Mutating a minibinder against NusG

The target is the bacterial transcription termination/antitermination protein NusG, which may be shown here as a single domain.

Target sequence: MEKNWYVVHTYSGYENKVKTNLEKRLESMDMSDKIFRVLVPVEEETEVKNGKSKQVTKKVFPGYVIVEMIMTDDSWYVVRNTPGVTGFVGSAGAGSKPTPLLPEEVEGILRQMGVEEPKADIDFELKESVKVKEGPFANFIGTVEDIHADKQKLKVHVNMFGRETPVELDFTQVEKL

Starting binder sequence, the first parent sequence: MTDEEKGRALVRFFLAFPYFLHKGYSEEAVENLRDIFLEYAKDDPELREMIKELADELKRNYQ

Co-folded model of the target and the binder:
């Protein structure tokens, strides 16, 4: 059995409470070998009010937490019965197994929670095919439409199920094919 | 669609849709992304409903 990340739905505003409650239950319910990390994904933003700058923390996925766990009937039950939890995302029907996040999908979330953005020294060309290597669009293929090298950003027409959507990506989020 | 295929689609939508909301993409871009997933699910009424419900929930939470 393999350790994966899963998306857990909570009542809106209960994300931190669910994190605390679940962390306490790991100890009391002997789940430390099955449930490992509980994260509330956030991003810091600069907000200007009344001419003053301040840093605010915004939840990237309000009403959701992500949980690193080995999925078993017991670990599933512990998470599901944590106060404030309403279910797992990615269950297609009642009783179906939740679909885990892929490692490359999670890597983007974890980096976004980090302190520093890496710089990349990679040259791209217009109309070049690229693969998104991390984040929400991980594993999709796209075509470079525009390059903003001074900001290290690309506009990529990402092909999703045969249709394209323009997405702005960092140089570090793509790889050449 | 199998349960595994539906679950994968829901997780992908969960990742992509709030990303557009969080980054401030236009309403047109947000709706286009939703429509891409709805077209993918065109022959599966259950998945279409799940995508619509998830989209509504994510939009409500994003205020």
């Amino acid at each position: 059995m393999e350790k994966n990340w899963y998306v857990v739905h909570t009542y809106s505003g209960y994300e931190n409470k669910v994190k605390t409650n679940l962390e306490k239950r790991l100890e009391s319910m002997d789940m430390s070998d099955k449930i490992f990390r509980v994260l509330v994904p956030v991003e810091e933003e600069t907000e200007v009010k009344n001419g003053k700058s301040k840093q605010v923390t915004k939840k990237v996925f309000p009403g959701y937490v992500i949980v690193e766990m080995i999925m078993t009937d017991d670990s599933w039950y512990v998470v599901r019965n944590t106060p404030g939890v309403t279910g797992f995302v990615g269950s297609a029907g009642a009783g179906s197994k939740p679909t885990p996040l892929l490692p490359e999908e999670v890597e983007g979330i974890l980096r976004q929670m980090g302190v520093e953005e890496p710089k990349a020294d990679i040259d791209f060309e217009l109309k070049e095919s690229v693969k998104v290597k991390e984040g929400p669009f991980a594993n999709f293929i796209g075509t470079v439409e525009d390059i903003h090298a001074d900001k290290q950003k690309l506009k990529v027409h990402v092909n999703m199920f045969g249709r394209e959507t323009p997405v702005e990506l960092d140089f570090t989020q793509v790889e050449k094919l | 669609m199998t349960d595994e295929e539906k679950g994968r689609a829901l997780v992908r939508f969960f990742l992509a849709f709030p990303y557009f909301l969080h980054k401030g993409y236009s309403e047109e871009a947000v709706e286009n992304l939703r429509d891409i997933f709805l077209e993918y699910a065109k022959d599966d009424p259950e998945l279409r409903e799940m995508i619509k419900e998830l989209a509504d929930e994510l939009k409500r939470n994003y205020q």

Every structure and every effect on binding described here was computed, not measured in a laboratory.

The first design carried two mutations in the binder's second helix, F37Y and E39W. What the F37Y and E39W variant did to predicted binding, relative to the parent sequence, was essentially nothing. In the parent, F37 lay against the target's M160 and F161, and Y37 kept both contacts. E39 had only grazed the target's R163, while W39 rested on F161 and R163, and its neighbor I36 also reached F161. Against that, the binder's N32 lost its hydrogen bond to R163. The added aromatic surface may have been offset by that lost polar contact. Neither mutation was carried forward, and the parent stayed as it was.

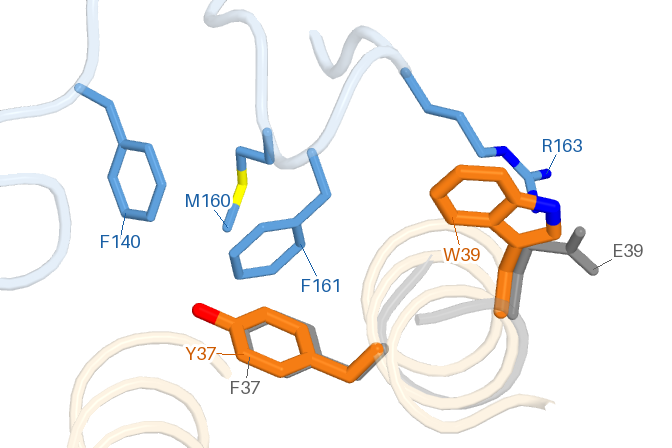
Close-up of F37Y and E39W, with the old side chains in gray, the new ones in orange and the target's F140, M160, F161 and R163 in blue. Throughout, dashed lines are the polar contacts of just the one model drawn; the text follows the consensus of the predictions, so the two can differ.

The second design changed two neighbors in the binder's first helix, V11I and R12K. The sequence containing V11I and R12K was predicted to bind the target more tightly. V11 had touched only the target's T99, whereas the larger I11 also packed against V7, V89 and G90. R12 had lain against the target's F140. K12 kept that contact and added a salt bridge with E105 and hydrogen bonds to the backbone of P136 and A138. A plausible reading is that more nonpolar contact and a new charge pairing both helped, but the two mutations came together and their shares are unknown. Both were carried forward into a new parent sequence.

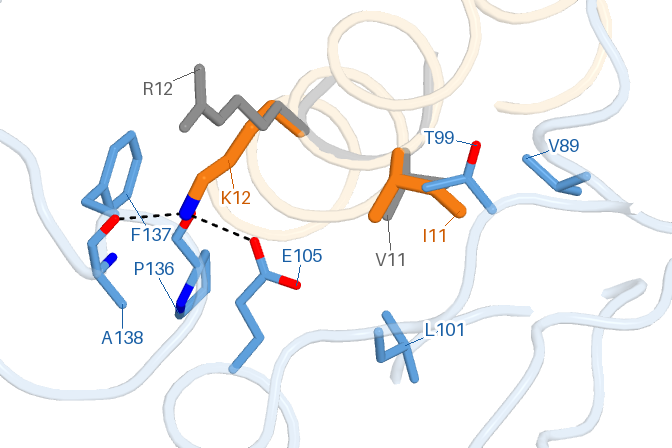
Close-up of V11I and R12K beside the target's V89, T99, L101, E105, P136, F137 and A138.

The third design tested I11T and F14I, again in helix 1. For the I11T and F14I variant, the predicted strength of binding shrank. I11 had packed on the target's V7, V89, G90 and T99, and T11 made only glancing contact in that area. F14 had sat against V7, F61, Y64 and V89, and I14 kept all of these but F61. Elsewhere, the binder's H22 gained a hydrogen bond to the backbone of K59 but no longer packed on E43. Threonine is smaller and more polar than isoleucine, so it probably suited this largely nonpolar patch less well, though the loss of the aromatic ring at 14 may have contributed. The parent kept I11 and F14.

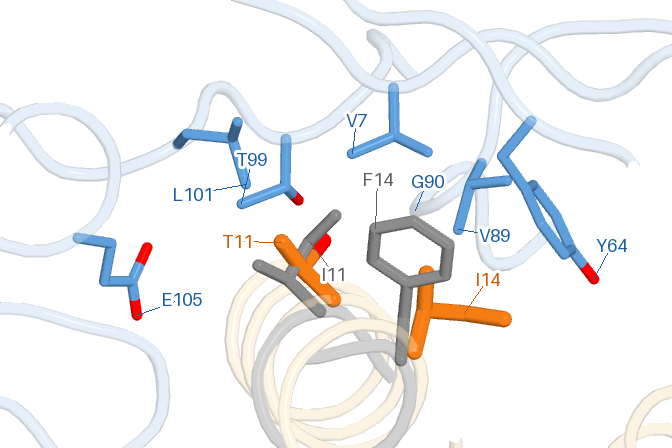
Close-up of I11T and F14I beside the target's V7, Y64, V89, G90, T99, L101 and E105.

The fourth design combined K12Q and F14M in helix 1 with E39D in helix 2. The variant with K12Q, F14M and E39D was predicted to be a weaker binder than the parent sequence. Q12 still lay against the target's F140, but the salt bridge with E105 and the hydrogen bonds to the backbone of P136 and A138 were gone. M14 held on to V7, Y64 and V89 and lost F61, although the binder's L15 picked F61 up. D39, like E39, only skimmed R163. Glutamine has no charge to pair with E105, which is a likely part of the cost, but the trial cannot separate it from the change at 14. None of the three was carried forward.

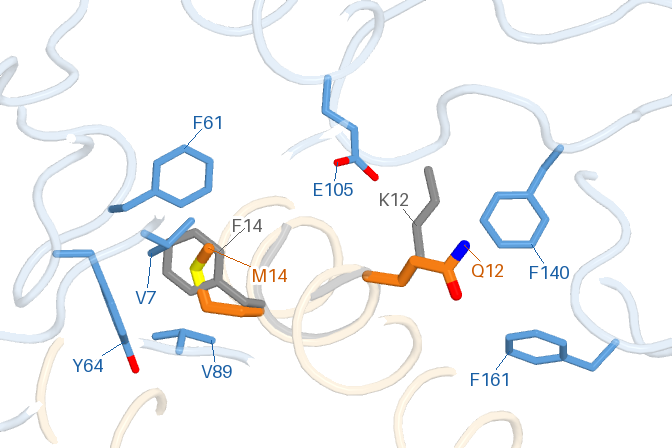
Close-up of K12Q and F14M beside the target's V7, F61, Y64, V89, E105, F140 and F161.

The fifth design carried A16I and P18S, both in helix 1. Predicted binding of this binder to the target, given A16I and P18S, rose by a large margin. A16 had touched the target's F137, and I16 covered P136 as well. P18 had packed on F61, and S18 still did. Around them, L15 gained contact with F61 and F20 gained T165, while I36 lost T165. The bulkier nonpolar side chain at 16 offers more surface to this greasy part of the target, which may explain some of the gain; the contribution of S18 cannot be told apart from it. Both mutations were carried forward into a new parent sequence.

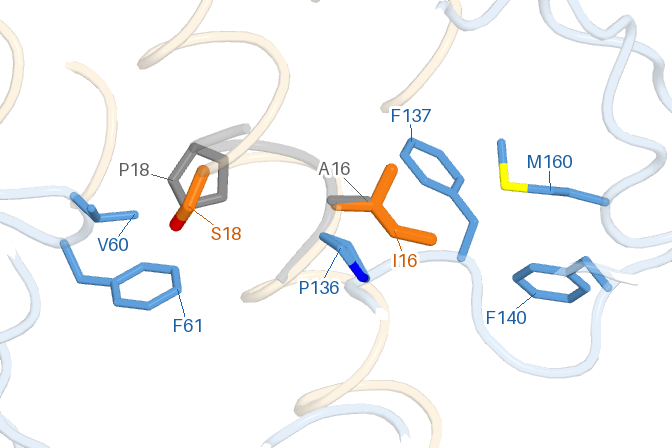
Close-up of A16I and P18S beside the target's V60, F61, P136, F137, F140 and M160.

The sixth design tested K12R and F20Y in helix 1. For this binder, the pair was predicted to be binding-neutral. R12 reproduced every contact of K12: the salt bridge with the target's E105, the hydrogen bonds to the backbone of P136 and A138, and the packing on F140. F20 had packed on F137, T165 and V167. Y20 kept F137 and exchanged the rest for hydrogen bonds to T165 and to the backbone of P166. In helix 2, L33 lost its contact with M160. Lysine and arginine share a positive charge, which fits the unchanged contacts at 12. The parent kept K12 and F20.

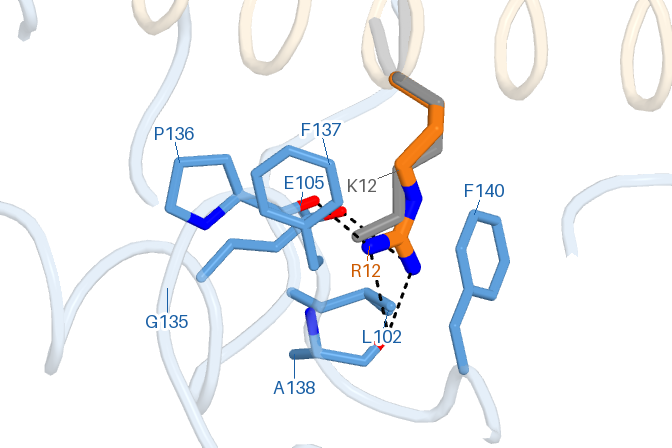
Close-up of K12R beside the target's L102, E105, G135, P136, F137, A138 and F140.

The seventh design changed S18L and H22Y, toward the far end of helix 1. What the S18L and H22Y variant did to predicted binding, relative to the parent sequence, was reduce it. At the mutated positions the contacts give no reason for this. L18 stayed against the target's F61, as S18 had. Y22 kept the hydrogen bond to E43 and the packing on E43 and V60, and added K58. The losses were at unchanged binder residues: I11 left V7, L15 left F61 and F20 left V167. Perhaps the bulkier side chains disturbed their neighbors, but that is only a guess. S18 and H22 stayed in the parent.

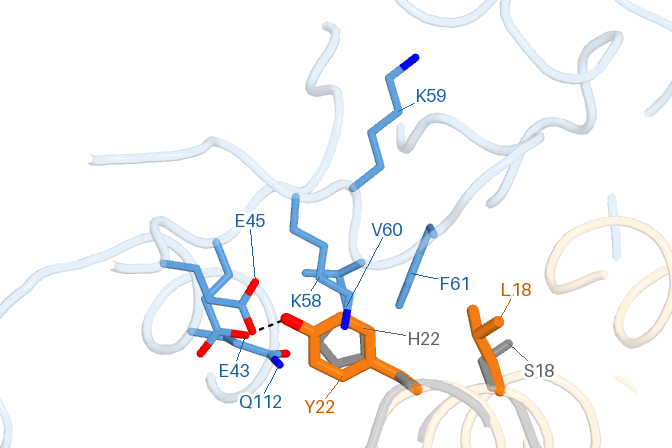
Close-up of S18L and H22Y beside the target's E43, E45, K58, K59, V60, F61 and Q112.

The eighth design carried R8Y and F20D, at two separate points on helix 1. The sequence containing R8Y and F20D was predicted to bind the target far more loosely. R8 had packed on the target's L102 and formed a salt bridge with E105; Y8 kept L102 but lost the salt bridge. F20 had packed on F137, T165 and V167, and D20 hardly met F137. I16 gained F140, which evidently did not make up the difference. A charged, smaller side chain is a poor match for the nonpolar surface that F20 had covered, and losing the charge at 8 may have added to the damage. The parent sequence was unchanged.

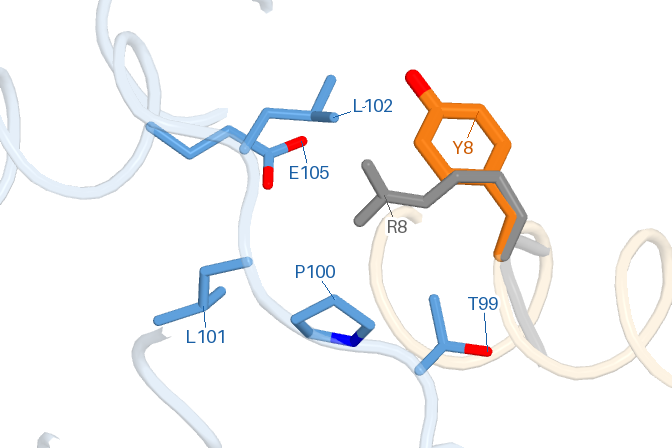
Close-up of R8Y beside the target's T99, P100, L101, L102 and E105.

The ninth design combined E4Q and A9I in helix 1 with N61E in helix 3. For the E4Q, A9I and N61E variant, the predicted strength of binding grew. Position 4 only brushed the target's T99 before and after. A9 had no lasting contact, while I9 packed on F161. N61 had packed on P62 and hydrogen-bonded to its backbone; E61 packed on P62 and G63 and hydrogen-bonded to H9 and S12. Nearby, L10 gained A92 and I16 gained F140 and M160, while I11 lost V7 and E57 lost its hydrogen bond to H9. New nonpolar contact from I9 may have helped, but no single mutation can be credited. All three were carried forward into a new parent sequence.

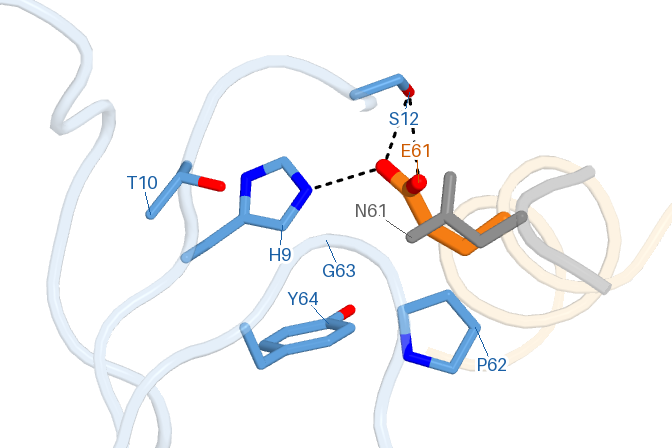
Close-up of N61E beside the target's H9, T10, S12, P62, G63 and Y64.

The tenth design carried L10V in helix 1 and E46V in helix 3. The variant with L10V and E46V was predicted to be no different from the parent sequence in binding. L10 had packed on the target's G90 and A92, and the shorter V10 kept only G90. Position 46 merely grazed A92 with either side chain. I16 lost M160 and E61 lost its hydrogen bond to H9, apparently at little cost. Valine is still nonpolar, which may be why position 10 tolerated it. Neither mutation was carried forward.

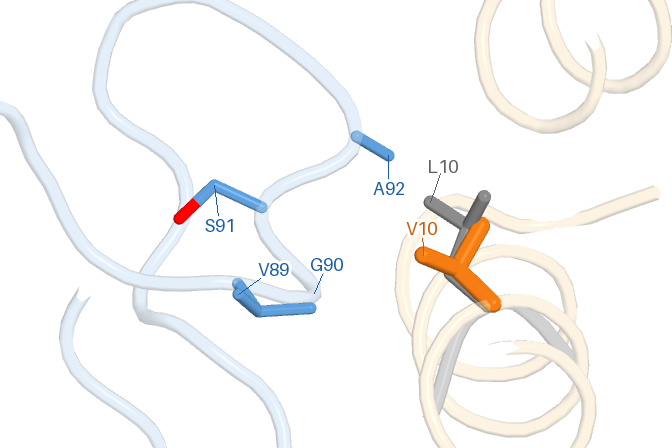
Close-up of L10V beside the target's V89, G90, S91 and A92.

The eleventh design returned to F37Y, now paired with E46Y. Predicted binding of this binder to the target, given F37Y and E46Y, stayed level. Y37 packed on the target's F161 just as F37 did, and Y46 gave up the slight contact E46 had with A92. Both residues at 37 are aromatic, consistent with the unchanged packing. The parent kept F37 and E46.

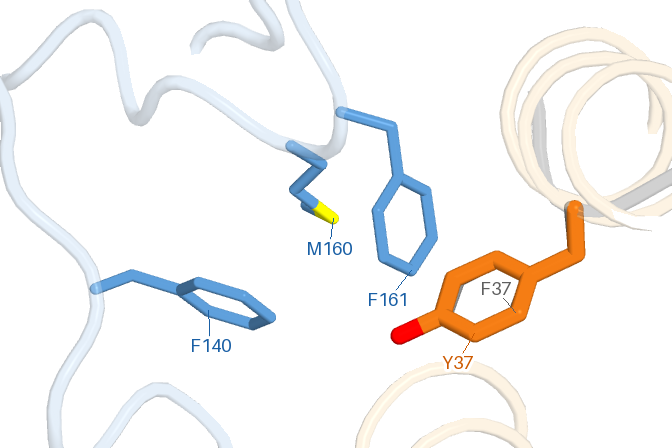
Close-up of F37Y beside the target's F140, M160 and F161.

The twelfth design carried D3G and R8Q in helix 1 and L33M in helix 2. For this binder, the three mutations together were predicted to hinder binding. D3 had packed on the target's S96, and G3 only brushed A92. R8 lost its packing on L102 and its salt bridge with E105, since Q8 did little more than graze T99. M33 kept M160 and added T165. Other contacts shifted both ways: Y19 gained V167, N32 gained a hydrogen bond to R163 and F37 gained M160, while L10 lost A92 and I36 lost M160. The missing charge at 8 is a likely contributor, though not an isolated one. The parent remained in place.

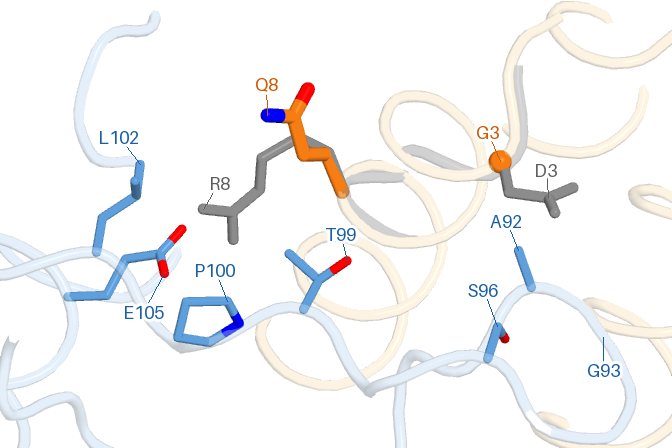
Close-up of D3G and R8Q beside the target's A92, G93, S96, T99, P100, L102 and E105.

The thirteenth design replaced two acidic residues of helix 3, with E57L and E61M. What the E57L and E61M variant did to predicted binding, relative to the parent sequence, was reduce it. E57 had packed on the target's H9 and Y64 and hydrogen-bonded to Y64; L57 kept only H9. E61 had hydrogen-bonded to H9 and S12, and M61 packed on H9, S12, P62 and G63 without any hydrogen bond. L10 also lost A92 and I16 lost F140. Nonpolar side chains cannot replace those polar contacts, which may account for the drop. Both glutamates stayed in the parent.

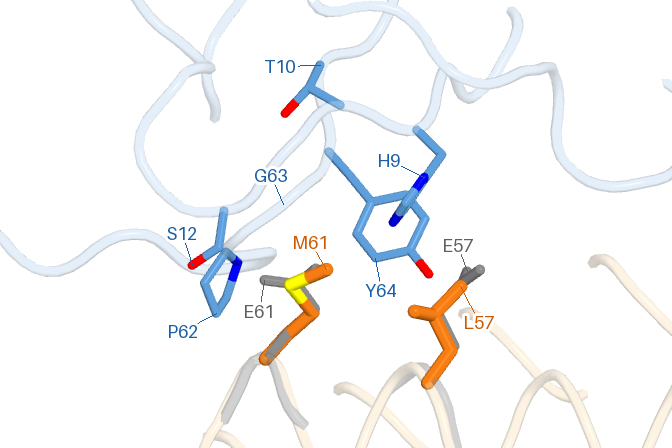
Close-up of E57L and E61M beside the target's H9, T10, S12, P62, G63 and Y64.

The fourteenth design carried F17M in helix 1 with M50E and E61R in helix 3. The sequence containing F17M, M50E and E61R was predicted to bind the target far more loosely. Position 17 had no lasting target contact in either form. M50 had packed on the target's A92, and E50 only skimmed S91, A92 and G93. R61 was well engaged, packing on H9, P62 and G63, with hydrogen bonds to H9 and to the backbone of T10 and G63. L10 lost G90 and A92, and I16 lost F140. Putting a charge where M50 had made nonpolar contact may have hurt, but the contacts do not fully explain so large a loss. Nothing was carried forward.

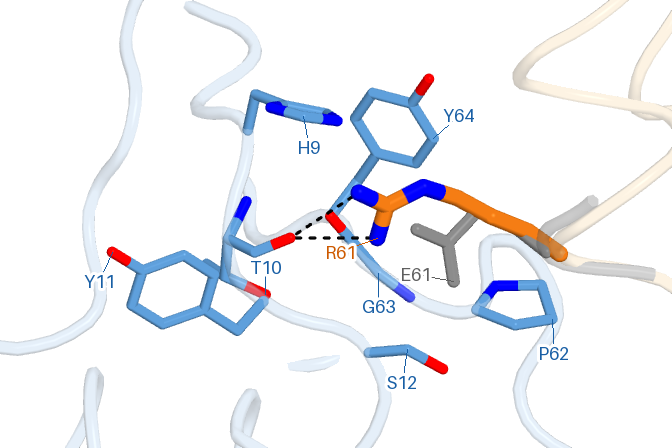
Close-up of E61R beside the target's H9, T10, Y11, S12, P62, G63 and Y64.

The fifteenth design paired L15W in helix 1 with E57M in helix 3. For the L15W and E57M variant, the predicted strength of binding shrank greatly. W15 kept all of L15's contacts, with the target's F61, L101, E105 and P136, and added I109. M57 kept H9 but lost Y64, including the hydrogen bond. R8 gained a hydrogen bond to the backbone of P100, and L10 lost G90. The contact list does not account for the size of the loss; tryptophan may simply be too large for the space L15 filled. The parent kept L15 and E57.

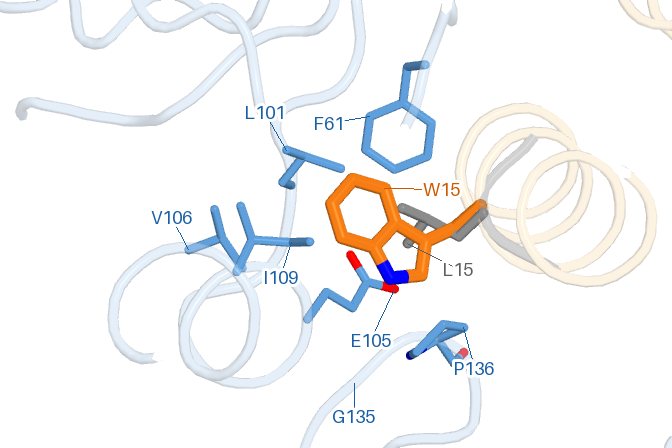
Close-up of L15W beside the target's F61, L101, E105, V106, I109, G135 and P136.

The sixteenth design carried R8N and I11T in helix 1. The variant with R8N and I11T was predicted to be a far weaker binder than the parent sequence. N8 only grazed the target's T99, losing both the packing on L102 and the salt bridge with E105. I11 had packed on V89, G90 and T99, and T11 kept T99 alone. L10 also lost A92. Loss of charge at 8 and of nonpolar surface at 11 probably both counted, in unknown proportion. The parent kept R8 and I11.

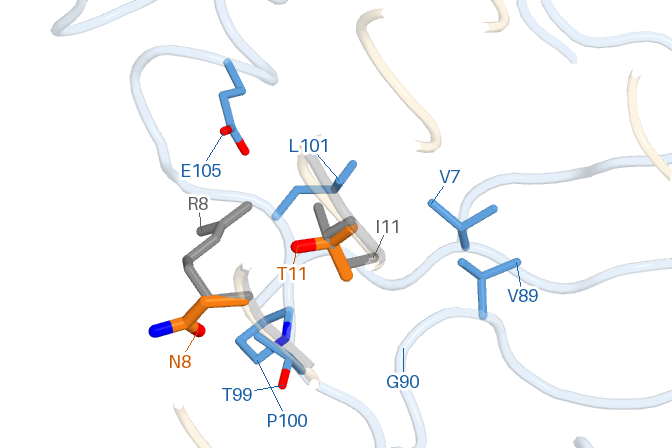
Close-up of R8N and I11T beside the target's V7, V89, G90, T99, P100, L101 and E105.

The seventeenth design carried I9L in helix 1 and E61S in helix 3. Predicted binding of this binder to the target, given I9L and E61S, stayed level. L9 packed on the target's F161 as I9 had, one nonpolar side chain standing in for another. S61 gave up the hydrogen bonds to H9 and S12, but packed on P62 and hydrogen-bonded to its backbone. L10 lost A92, and E57 lost its packing on H9 and its hydrogen bond to Y64, without a visible penalty. Neither mutation was carried forward.

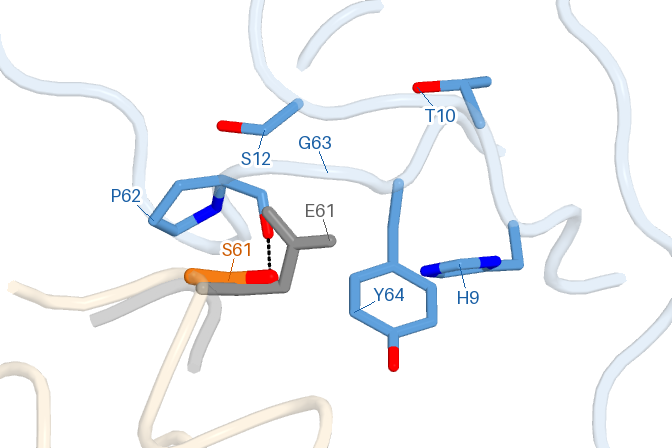
Close-up of E61S beside the target's H9, T10, S12, P62, G63 and Y64.

The best design overall was therefore the parent sequence set by the ninth trial, with E4Q, A9I, V11I, R12K, A16I, P18S and N61E. It was predicted to bind far more tightly than the starting binder, and its modelled interface was a confident one, though whether it binds in reality is unknown.

Final binder sequence: MTDQEKGRILIKFFLIFSYFLHKGYSEEAVENLRDIFLEYAKDDPELREMIKELADELKREYQ

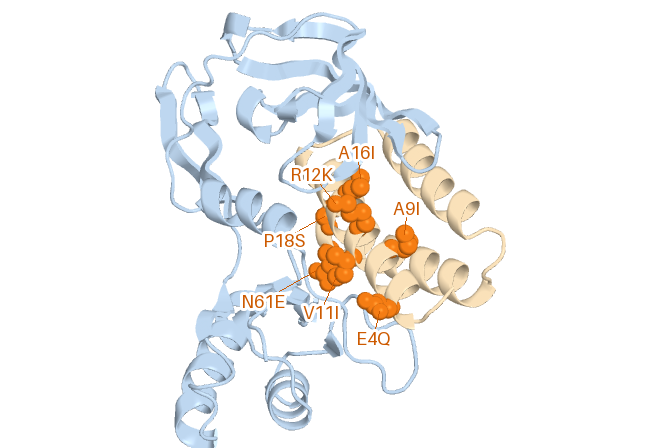
The whole final complex, with the target in pale blue, the binder in pale orange and the side chains that differ from the start as orange spheres.

Taken together, the predictions favor a binder whose first helix carries most of the interface. Positions 11, 14, 15, 16 and 20 want nonpolar side chains against the target's V89, F61, L101, P136 and F137. Isoleucine served well at 11, and threonine appeared in two losing designs. Phenylalanine is the safer choice at 14, while at 20 tyrosine was tolerated and aspartate is best avoided. Leucine at 15 looks preferable to tryptophan. Positions 8 and 12 want positive charge facing the target's E105: every uncharged replacement tried there came in a weaker design, and at 12 lysine and arginine looked interchangeable. Position 9 accepts isoleucine or leucine, 10 accepts leucine or valine, and 37 accepts phenylalanine or tyrosine. In helix 3, a nonpolar residue at 50 seems wiser than a charged one. Glutamate at 57 is a cautious choice, since its hydrogen bond to Y64 could vanish without harm, and position 61 took glutamate or serine equally well. Since most mutations were tested in company, these remain leanings, not rules.